Engineer: The target is the protein-export protein SecB from Parvularculaceae: MSETPPNDQQPTSDQPVMRAMSQYLKDLSFESPGAPQSLMSNLPAPEVEVGVDVNARRVGPDQYEVELACNATSTRDGETVFVVETNYAGLFLIQNVPDDQMEPLLLVEAPRLLFPFARQIVASATKEGGFPPLMLEPLDFAGMYRMQRARAAEGAMPNGNA

The starting design is an 85-residue minibinder: DEDRERIREEAEERAERAVERMRRARERRRRLRRRERGEDEDEDDEDEYNLMFYISKIPNENGEMVTVPIFFEPNGNEIEYDIVI

Computed backbone of the complex, before any changes:
Amino acid sequence: MSETPPNDQQPTSDQPVMRAMSQYLKDLSFESPGAPQSLMSNLPAPEVEVGVDVNARRVGPDQYEVELACNATSTRDGETVFVVETNYAGLFLIQNVPDDQMEPLLLVEAPRLLFPFARQIVASATKEGGFPPLMLEPLDFAGMYRMQRARAAEGAMPNGNA
Amino acid sequence: DEDRERIREEAEERAERAVERMRRARERRRRLRRRERGEDEDEDDEDEYNLMFYISKIPNENGEMVTVPIFFEPNGNEIEYDIVI
Repeated sequence: MSETPPNDQQPTSDQPVMRAMSQYLKDLSFESPGAPQSLMSNLPAPEVEVGVDVNARRVGPDQYEVELACNATSTRDGETVFVVETNYAGLFLIQNVPDDQMEPLLLVEAPRLLFPFARQIVASATKEGGFPPLMLEPLDFAGMYRMQRARAAEGAMPNGNA
Repeated sequence: DEDRERIREEAEERAERAVERMRRARERRRRLRRRERGEDEDEDDEDEYNLMFYISKIPNENGEMVTVPIFFEPNGNEIEYDIVI
């Protein structure tokens, strides 16, 4: 039985492709409102909180921009020690990916690739602020994505709205 | 018990403020992109995918810093975290 017509697809065009075409820093800010007092060596260790906002959008044929916005806020005794915010992005070529797999590629794999560069930017900025460099720990993008999806399904009808 | 509740409440307040700052920053980026493209605001849902989360490090009962994931859904008001006190 001939279920595969001769000219449906090229063999090499069937393979999924994800490739970073370029990467770039779109925004960086650093604030240290309590300097120089916040830089004294006998102070207790501050608390650090990290926010992450990943946004992906199509910008051309098979081309997506993924923005990894990271912010870190350091506080001590309720007072801000520093705030660092960065928006680091990449332009990705993505081909031969089923529609239902596009979201995890954009929200998990792409930011995973960008993260080491964003981490270094944060470390460099905090170092220049006079602090020990803040090295962001590896982030579990896959875990966070799964939790966001699970919560969206709980807020939707029981049979889902996929 | 009282200390656990207070620490949880303080962490929730910090998380809410941080998430609000993140939402405002996201909205600003979206507005700037729309104006650069010249697209009509009434025309399109943005062709975007997003994932937002917030992580806090707070001390546990032993004074060890524990990482607590705190989520904020775009359409929801829940913030979830674990406090080990």

Where does it sit?

Analyst: The binder's first strand pairs with the target strand running from Val50 to Ala56, setting side chains against target Leu107, Phe141 and Met144. Its helix faces charged target residues, including Glu49, Asp53 and Glu67. Every structure and outcome here is computed from predictions of the interface rather than measured.

Engineer: The start is our incumbent, the best design so far. L51M changes a first-strand leucine touching target Leu107, Met144, Tyr145 and Gln148. Would you expect it to loosen the hold?

Analyst: No, the predicted hold is about the same, so the incumbent stays. Methionine keeps those contacts and the backbone hydrogen bond to target Val54, probably because it is similarly sized and hydrophobic.

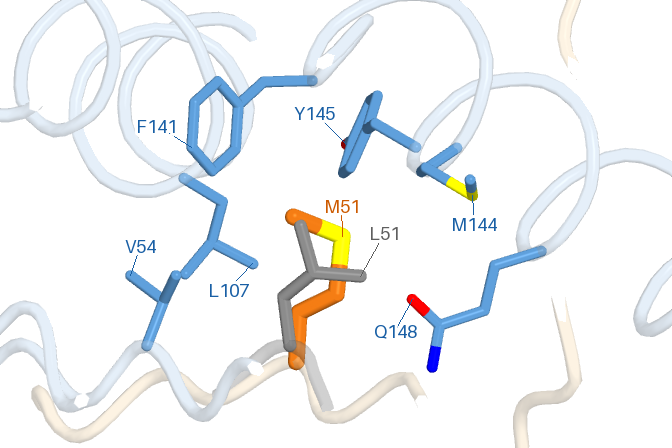
L51M, with the old side chain gray, the new one orange, and target residues including Leu107, Met144 and Tyr145 blue. Throughout, dashed lines are the polar contacts of just the one model drawn; a bond that most other predictions lack is treated as absent in the text.

Engineer: Binder Tyr54 lies against target Glu49 and Val50, hydrogen-bonding to the glutamate. Does Y54D improve on the incumbent?

Analyst: No, predicted binding declines sharply, and no reliable placement emerges. Aspartate likely sacrifices the ring's packing while repelling target Glu49.

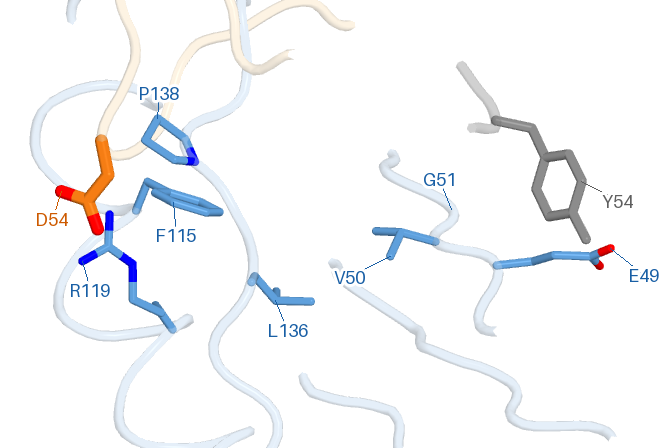
Y54D laid onto the earlier design's pose, beside target Glu49, Val50 and Gly51.

Engineer: Take E48F, L51W and F71Q. Binder Glu48 grazes target Ala56 and Arg57, Leu51 sits by target Leu107 and Tyr145, and Phe71 covers target Met144, Met147 and Arg151. Weaker or stronger?

Analyst: Weaker, the predictions say. Phe48 gains a backbone bond to target Ala56, but Trp51 shifts from target Tyr145 and Gln148 toward Phe141, and Gln71 only brushes target Arg151. Tryptophan may be too bulky, though no mutation is isolated.

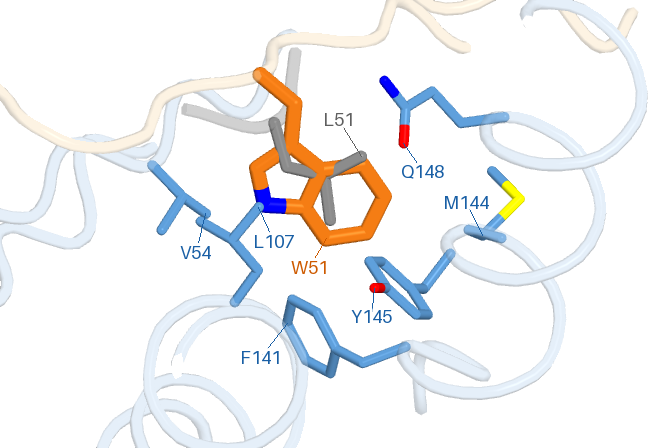
L51W among target Val54, Leu107, Phe141 and Met144.

Engineer: In the binder's helix, Met22 touches target Gly51 and Val52, and Arg26 forms a salt bridge with target Asp53. With M22A and R26E, would binding suffer?

Analyst: No, it is predicted to hold steady, and the incumbent stays. Neither new residue keeps a stable contact, but the binder shifts, pairing its Arg21 with target Glu49 and its Glu36 with target Lys26. Those bridges may compensate.

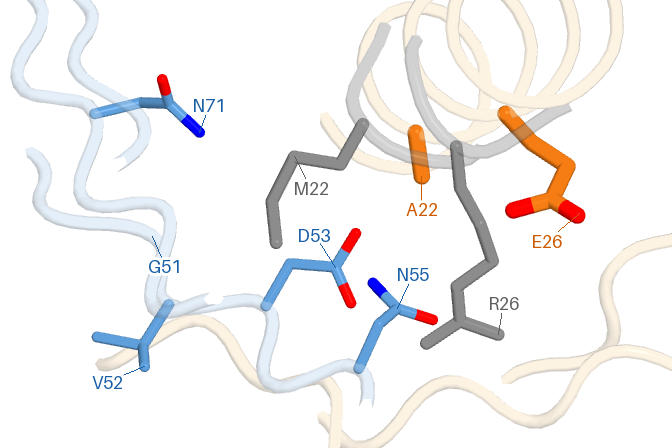
M22A and R26E near target Gly51, Val52 and Asp53.

Engineer: Now M22A comes with E48Q and F53H. Binder Phe53 nestles among target Val52, Leu139, Phe141 and Met144. Would you expect a looser hold?

Analyst: Yes, far looser in the prediction, with no trustworthy pose. Polar histidine in that hydrophobic pocket is the likeliest cause, although the other mutations could contribute.

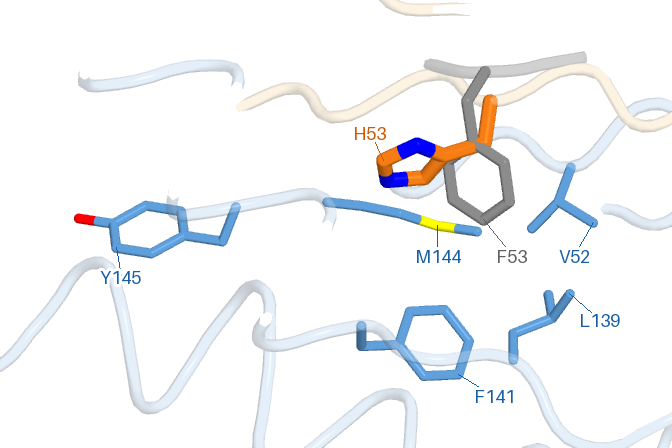
F53H among target Val52, Leu139, Phe141 and Met144.

Engineer: Y54F removes the hydroxyl that bonds to target Glu49. Is binding better than the incumbent's?

Analyst: Yes, predicted binding improves, and this design becomes the incumbent. Phe54 rests against target Glu49, Val50 and now Gly51, suggesting that the ring matters more than the hydrogen bond.

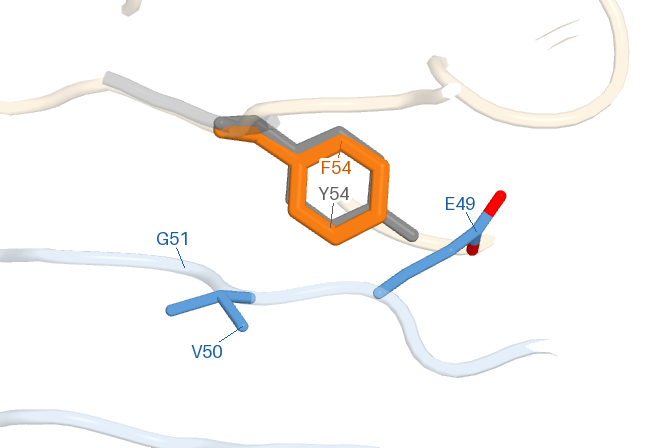
Y54F beside target Glu49, Val50 and Gly51.

Engineer: Consider E46T, L51F and V84I. Binder Glu46 has no lasting contact, Leu51 meets target Leu107 and Met144, and Val84 skims target Met147 and Arg151. Weaker or stronger?

Analyst: Weaker, as modelled. Phe51 keeps leucine's partners and adds packing against target Val54, while Thr46 and Ile84 stay free. Binder Asn50 loses hydrogen bonds to target Asp53 and Val54, so the larger ring may disturb the strand, though its effect isn't isolated.

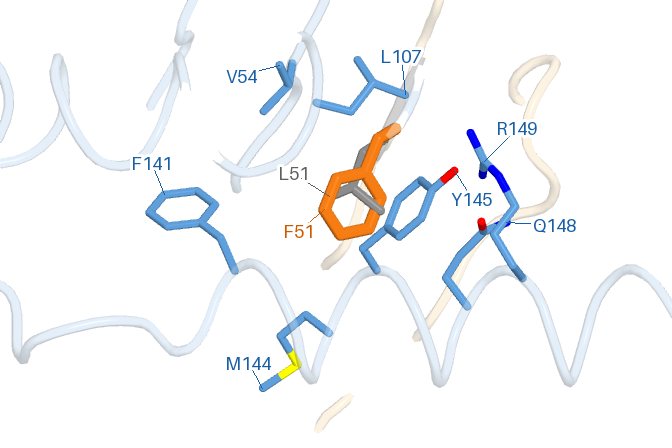
L51F among target Val54, Leu107, Met144 and Tyr145.

Engineer: Binder Tyr49 touches target Ala56, Glu103, Leu106 and Leu107, while binder Lys57 and Asp82 pair with target Glu137 and Arg151, respectively. Would binding suffer with Y49I, K57R and D82E?

Analyst: No, computed binding holds steady, so none is kept. Ile49 reaches the same partners, and both salt bridges survive, although binder Asn50 loses hydrogen bonds. Preserving charge and hydrophobic contact seems sufficient.

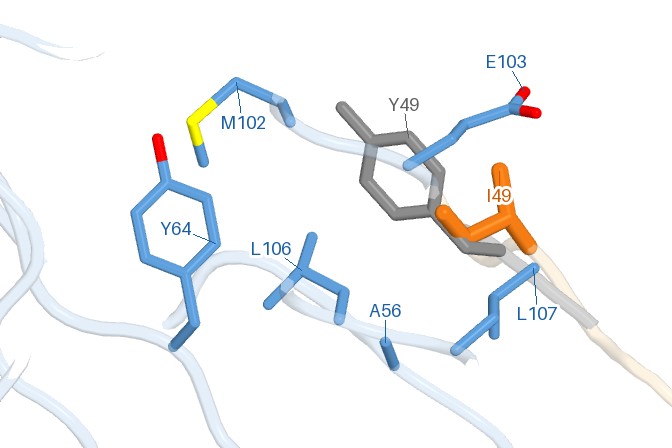
Y49I near target Ala56, Glu103, Leu106 and Leu107.

Engineer: What about R33Y, Y49F and S56Y? Binder Arg33 bridges to target Glu67 beside Arg57, Tyr49 meets the target's leucines, and Ser56 hydrogen-bonds to target Glu49. Does the hold loosen?

Analyst: Yes, the predicted hold loosens greatly. Phe49 keeps tyrosine's contacts, but Tyr33 moves to target Lys26, and Tyr56 touches target Glu49 without the hydrogen bond. Lost polar contacts or added bulk at 33 and 56 may be responsible.

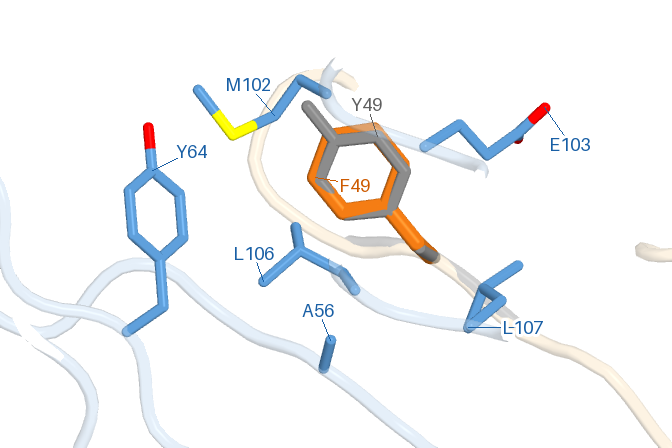
Y49F near target Ala56, Glu103, Leu106 and Leu107.

Engineer: E48Y, M52N and F71Y alter the lightly engaged Glu48, a methionine against target Asp53, and a ring on target Met144 and Met147. Does binding improve?

Analyst: No, predicted binding falls steeply. Tyr48 meets target Arg57, Asn52 still touches target Asp53, and Tyr71 has no stable contact. Reduced hydrophobic packing at 52 or 71 could matter, but the contacts don't settle the cause.

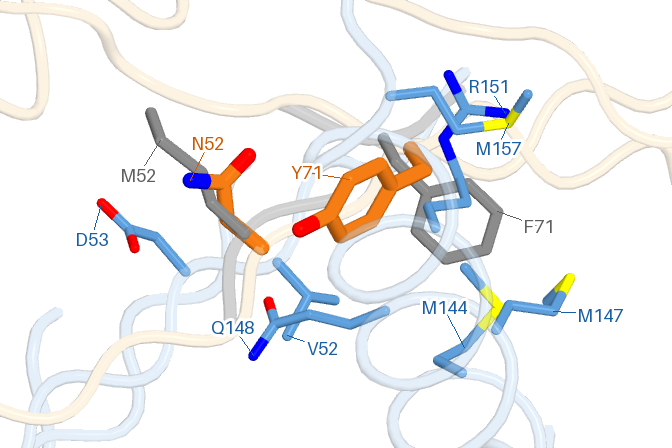
F71Y and M52N with target Asp53, Met144 and Met147.

Engineer: Take R29H, M52F and I55N. Binder Arg29 bridges to target Asp53, which Met52 also touches, and Ile55 shares a backbone bond with target Val50. Weaker or stronger?

Analyst: Much weaker by prediction, with no dependable pose to explain why. Asparagine favors strands less than isoleucine does and might undermine the pairing, but any of these mutations could contribute.

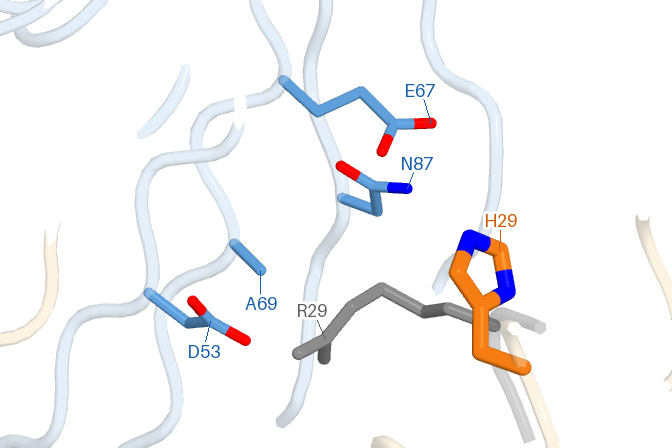
R29H laid onto the earlier design's pose, near target Asp53, Glu67, Ala69 and Asn87.

Engineer: Binder Leu32 just reaches target Asp27, and Glu48 grazes target Ala56 and Arg57. If L32P and E48K are made, does binding suffer?

Analyst: No, it is expected to hold steady, leaving the incumbent in place. Pro32 makes no lasting contact, and Lys48 remains peripheral. Proline usually strains a helix, but these side chains apparently contribute little here.

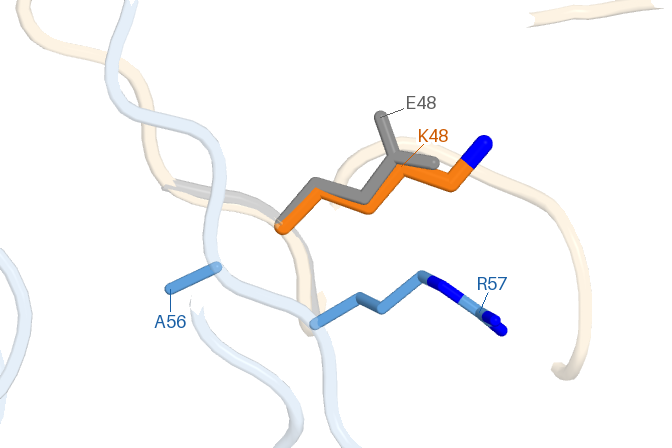
E48K beside target Ala56 and Arg57.

Engineer: Would Y49I alone, replacing the ring against target Glu103, Leu106 and Leu107, loosen the hold?

Analyst: No, the modelled hold is essentially unchanged, and the incumbent keeps tyrosine. Isoleucine retains those contacts and the backbone bond to target Ala56, so an aromatic ring seems optional here.

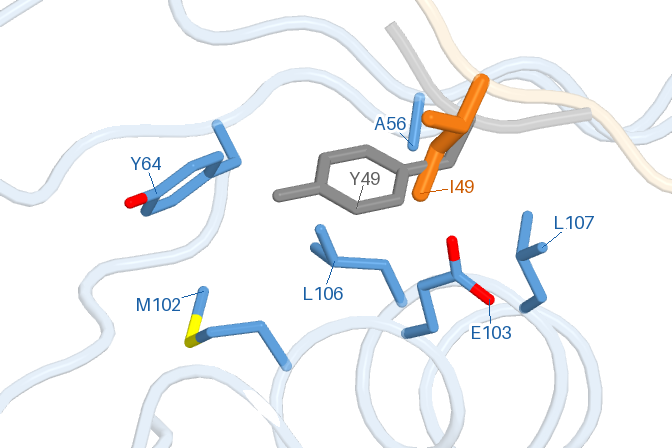
Y49I with target Ala56, Glu103, Leu106 and Leu107.

Engineer: On the binder's second strand, Pro69 touches target Met144, and Glu73 has no regular partner. Do P69I and E73R improve binding?

Analyst: Yes, predicted binding improves, and both join the incumbent. Ile69 still touches target Met144, while Arg73 brushes target Ala152. Isoleucine may suit the strand better than proline, but the credit can't be divided.

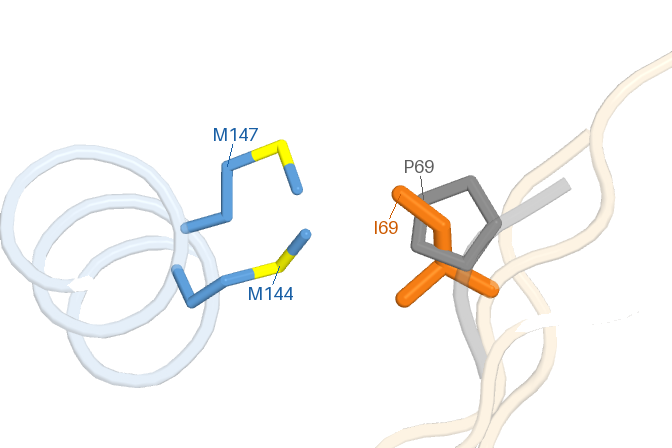
P69I beside target Met144 and Met147.

Engineer: F54Y restores the hydroxyl on the ring lying over target Glu49, Val50 and Gly51. Weaker or stronger?

Analyst: Probably neither; the predictions are roughly equal, so Phe54 stays. Tyrosine keeps the packing and regains its hydrogen bond to target Glu49. Phenylalanine's earlier advantage may depend on the surrounding design.

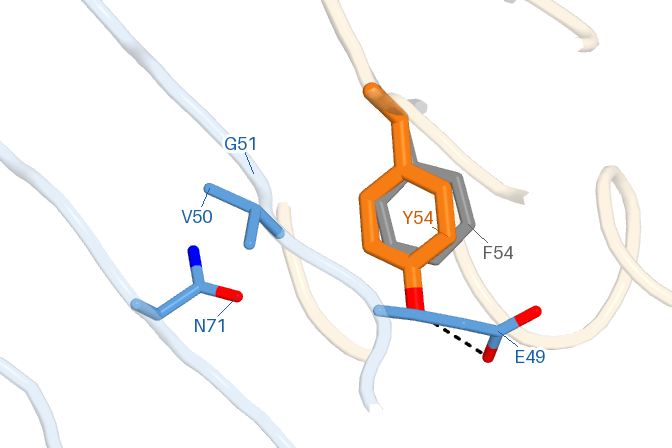
F54Y beside target Glu49, Val50 and Gly51.

Engineer: Binder Arg26 and Arg33 bridge to target Asp53 and Glu67, and Tyr49 lies against target Ala56 and the leucines. Would binding suffer with R26H, R33D and Y49R?

Analyst: Yes, predicted binding suffers. His26 and Asp33 disengage. Arg49 gains a salt bridge to target Glu103 but loses packing against target Ala56 and Leu106. That bridge probably cannot repay the combined losses.

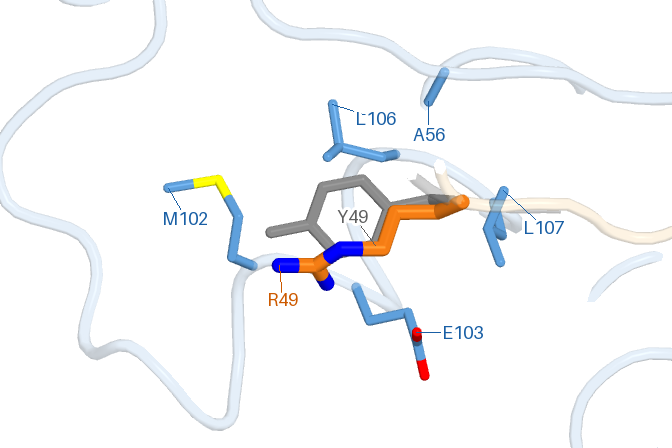
Y49R near target Glu103, Leu106 and Leu107.

Engineer: Asp47, in a binder loop, touches target Asn55 and sits near the like charge of target Glu67. Would D47T loosen the hold?

Analyst: No, the computed hold is about the same, and the mutation isn't kept. Threonine still meets target Asn55 without the repulsion, which presumably costs little in a flexible loop.

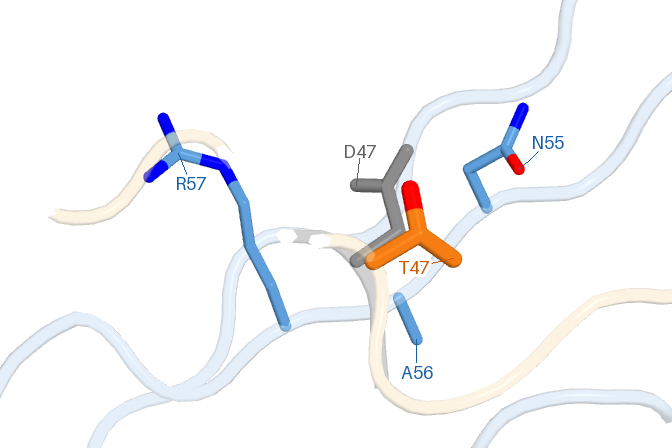
D47T near target Asn55, Ala56 and Arg57.

Engineer: Binder Arg21 bridges to target Glu49, Phe71 covers target Met144, Met147 and Gln148, and Ile79 has no steady partner. Do R21I, F71T and I79L improve on the incumbent?

Analyst: Yes, predicted binding improves, and all three are kept. Ile21 skims target Asn71 and Thr73, Thr71 touches target Met147, and Leu79 stays free. Binder Arg17 now pairs with target Glu49, and binder Arg29 with target Glu67, while binder Arg26 loses its bridge. This rearrangement or threonine's liking for strands may help, but the contacts don't clearly explain the gain.

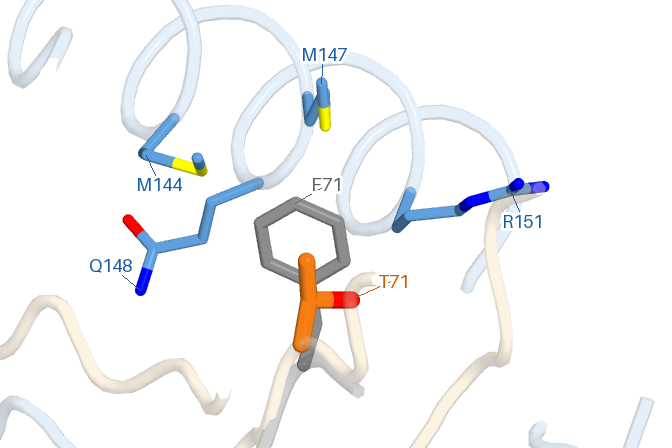
F71T near target Met144, Met147, Gln148 and Arg151.

Engineer: Which design is best overall?

Analyst: That one, predicted to bind far better than the start. It carries R21I, Y54F, P69I, F71T, E73R and I79L: DEDRERIREEAEERAERAVEIMRRARERRRRLRRRERGEDEDEDDEDEYNLMFFISKIPNENGEMVTVIITFRPNGNELEYDIVI

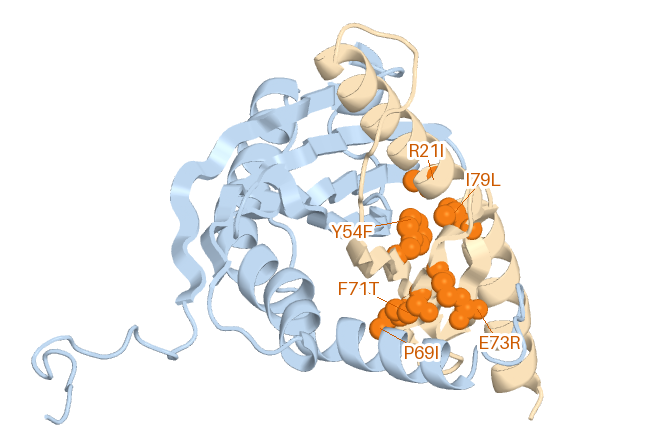
The final complex, with the target pale blue, the binder pale orange, and side chains that differ from the start as orange spheres.

Engineer: What does this target want from a binder?

Analyst: The predictions favor a binder strand, positions 49 to 55, paired backbone to backbone with the target's and presenting hydrophobic side chains. That means tyrosine or isoleucine at 49, leucine or methionine at 51, phenylalanine at 53, and a ring at 54, where phenylalanine matches or beats tyrosine. The best design also keeps Met52, Ile55 and Ser56, sets Ile69 and Thr71 against the target's methionines, and offers helix arginines to target Glu49, Asp53 and Glu67, though individual salt bridges appear replaceable.

The clearest thing to avoid is aspartate at 54. On evidence from combined mutations only, the predictions also disfavor large aromatics at 51, polar replacements at 52, 53 and 55, and giving up the arginines at 29 or 33.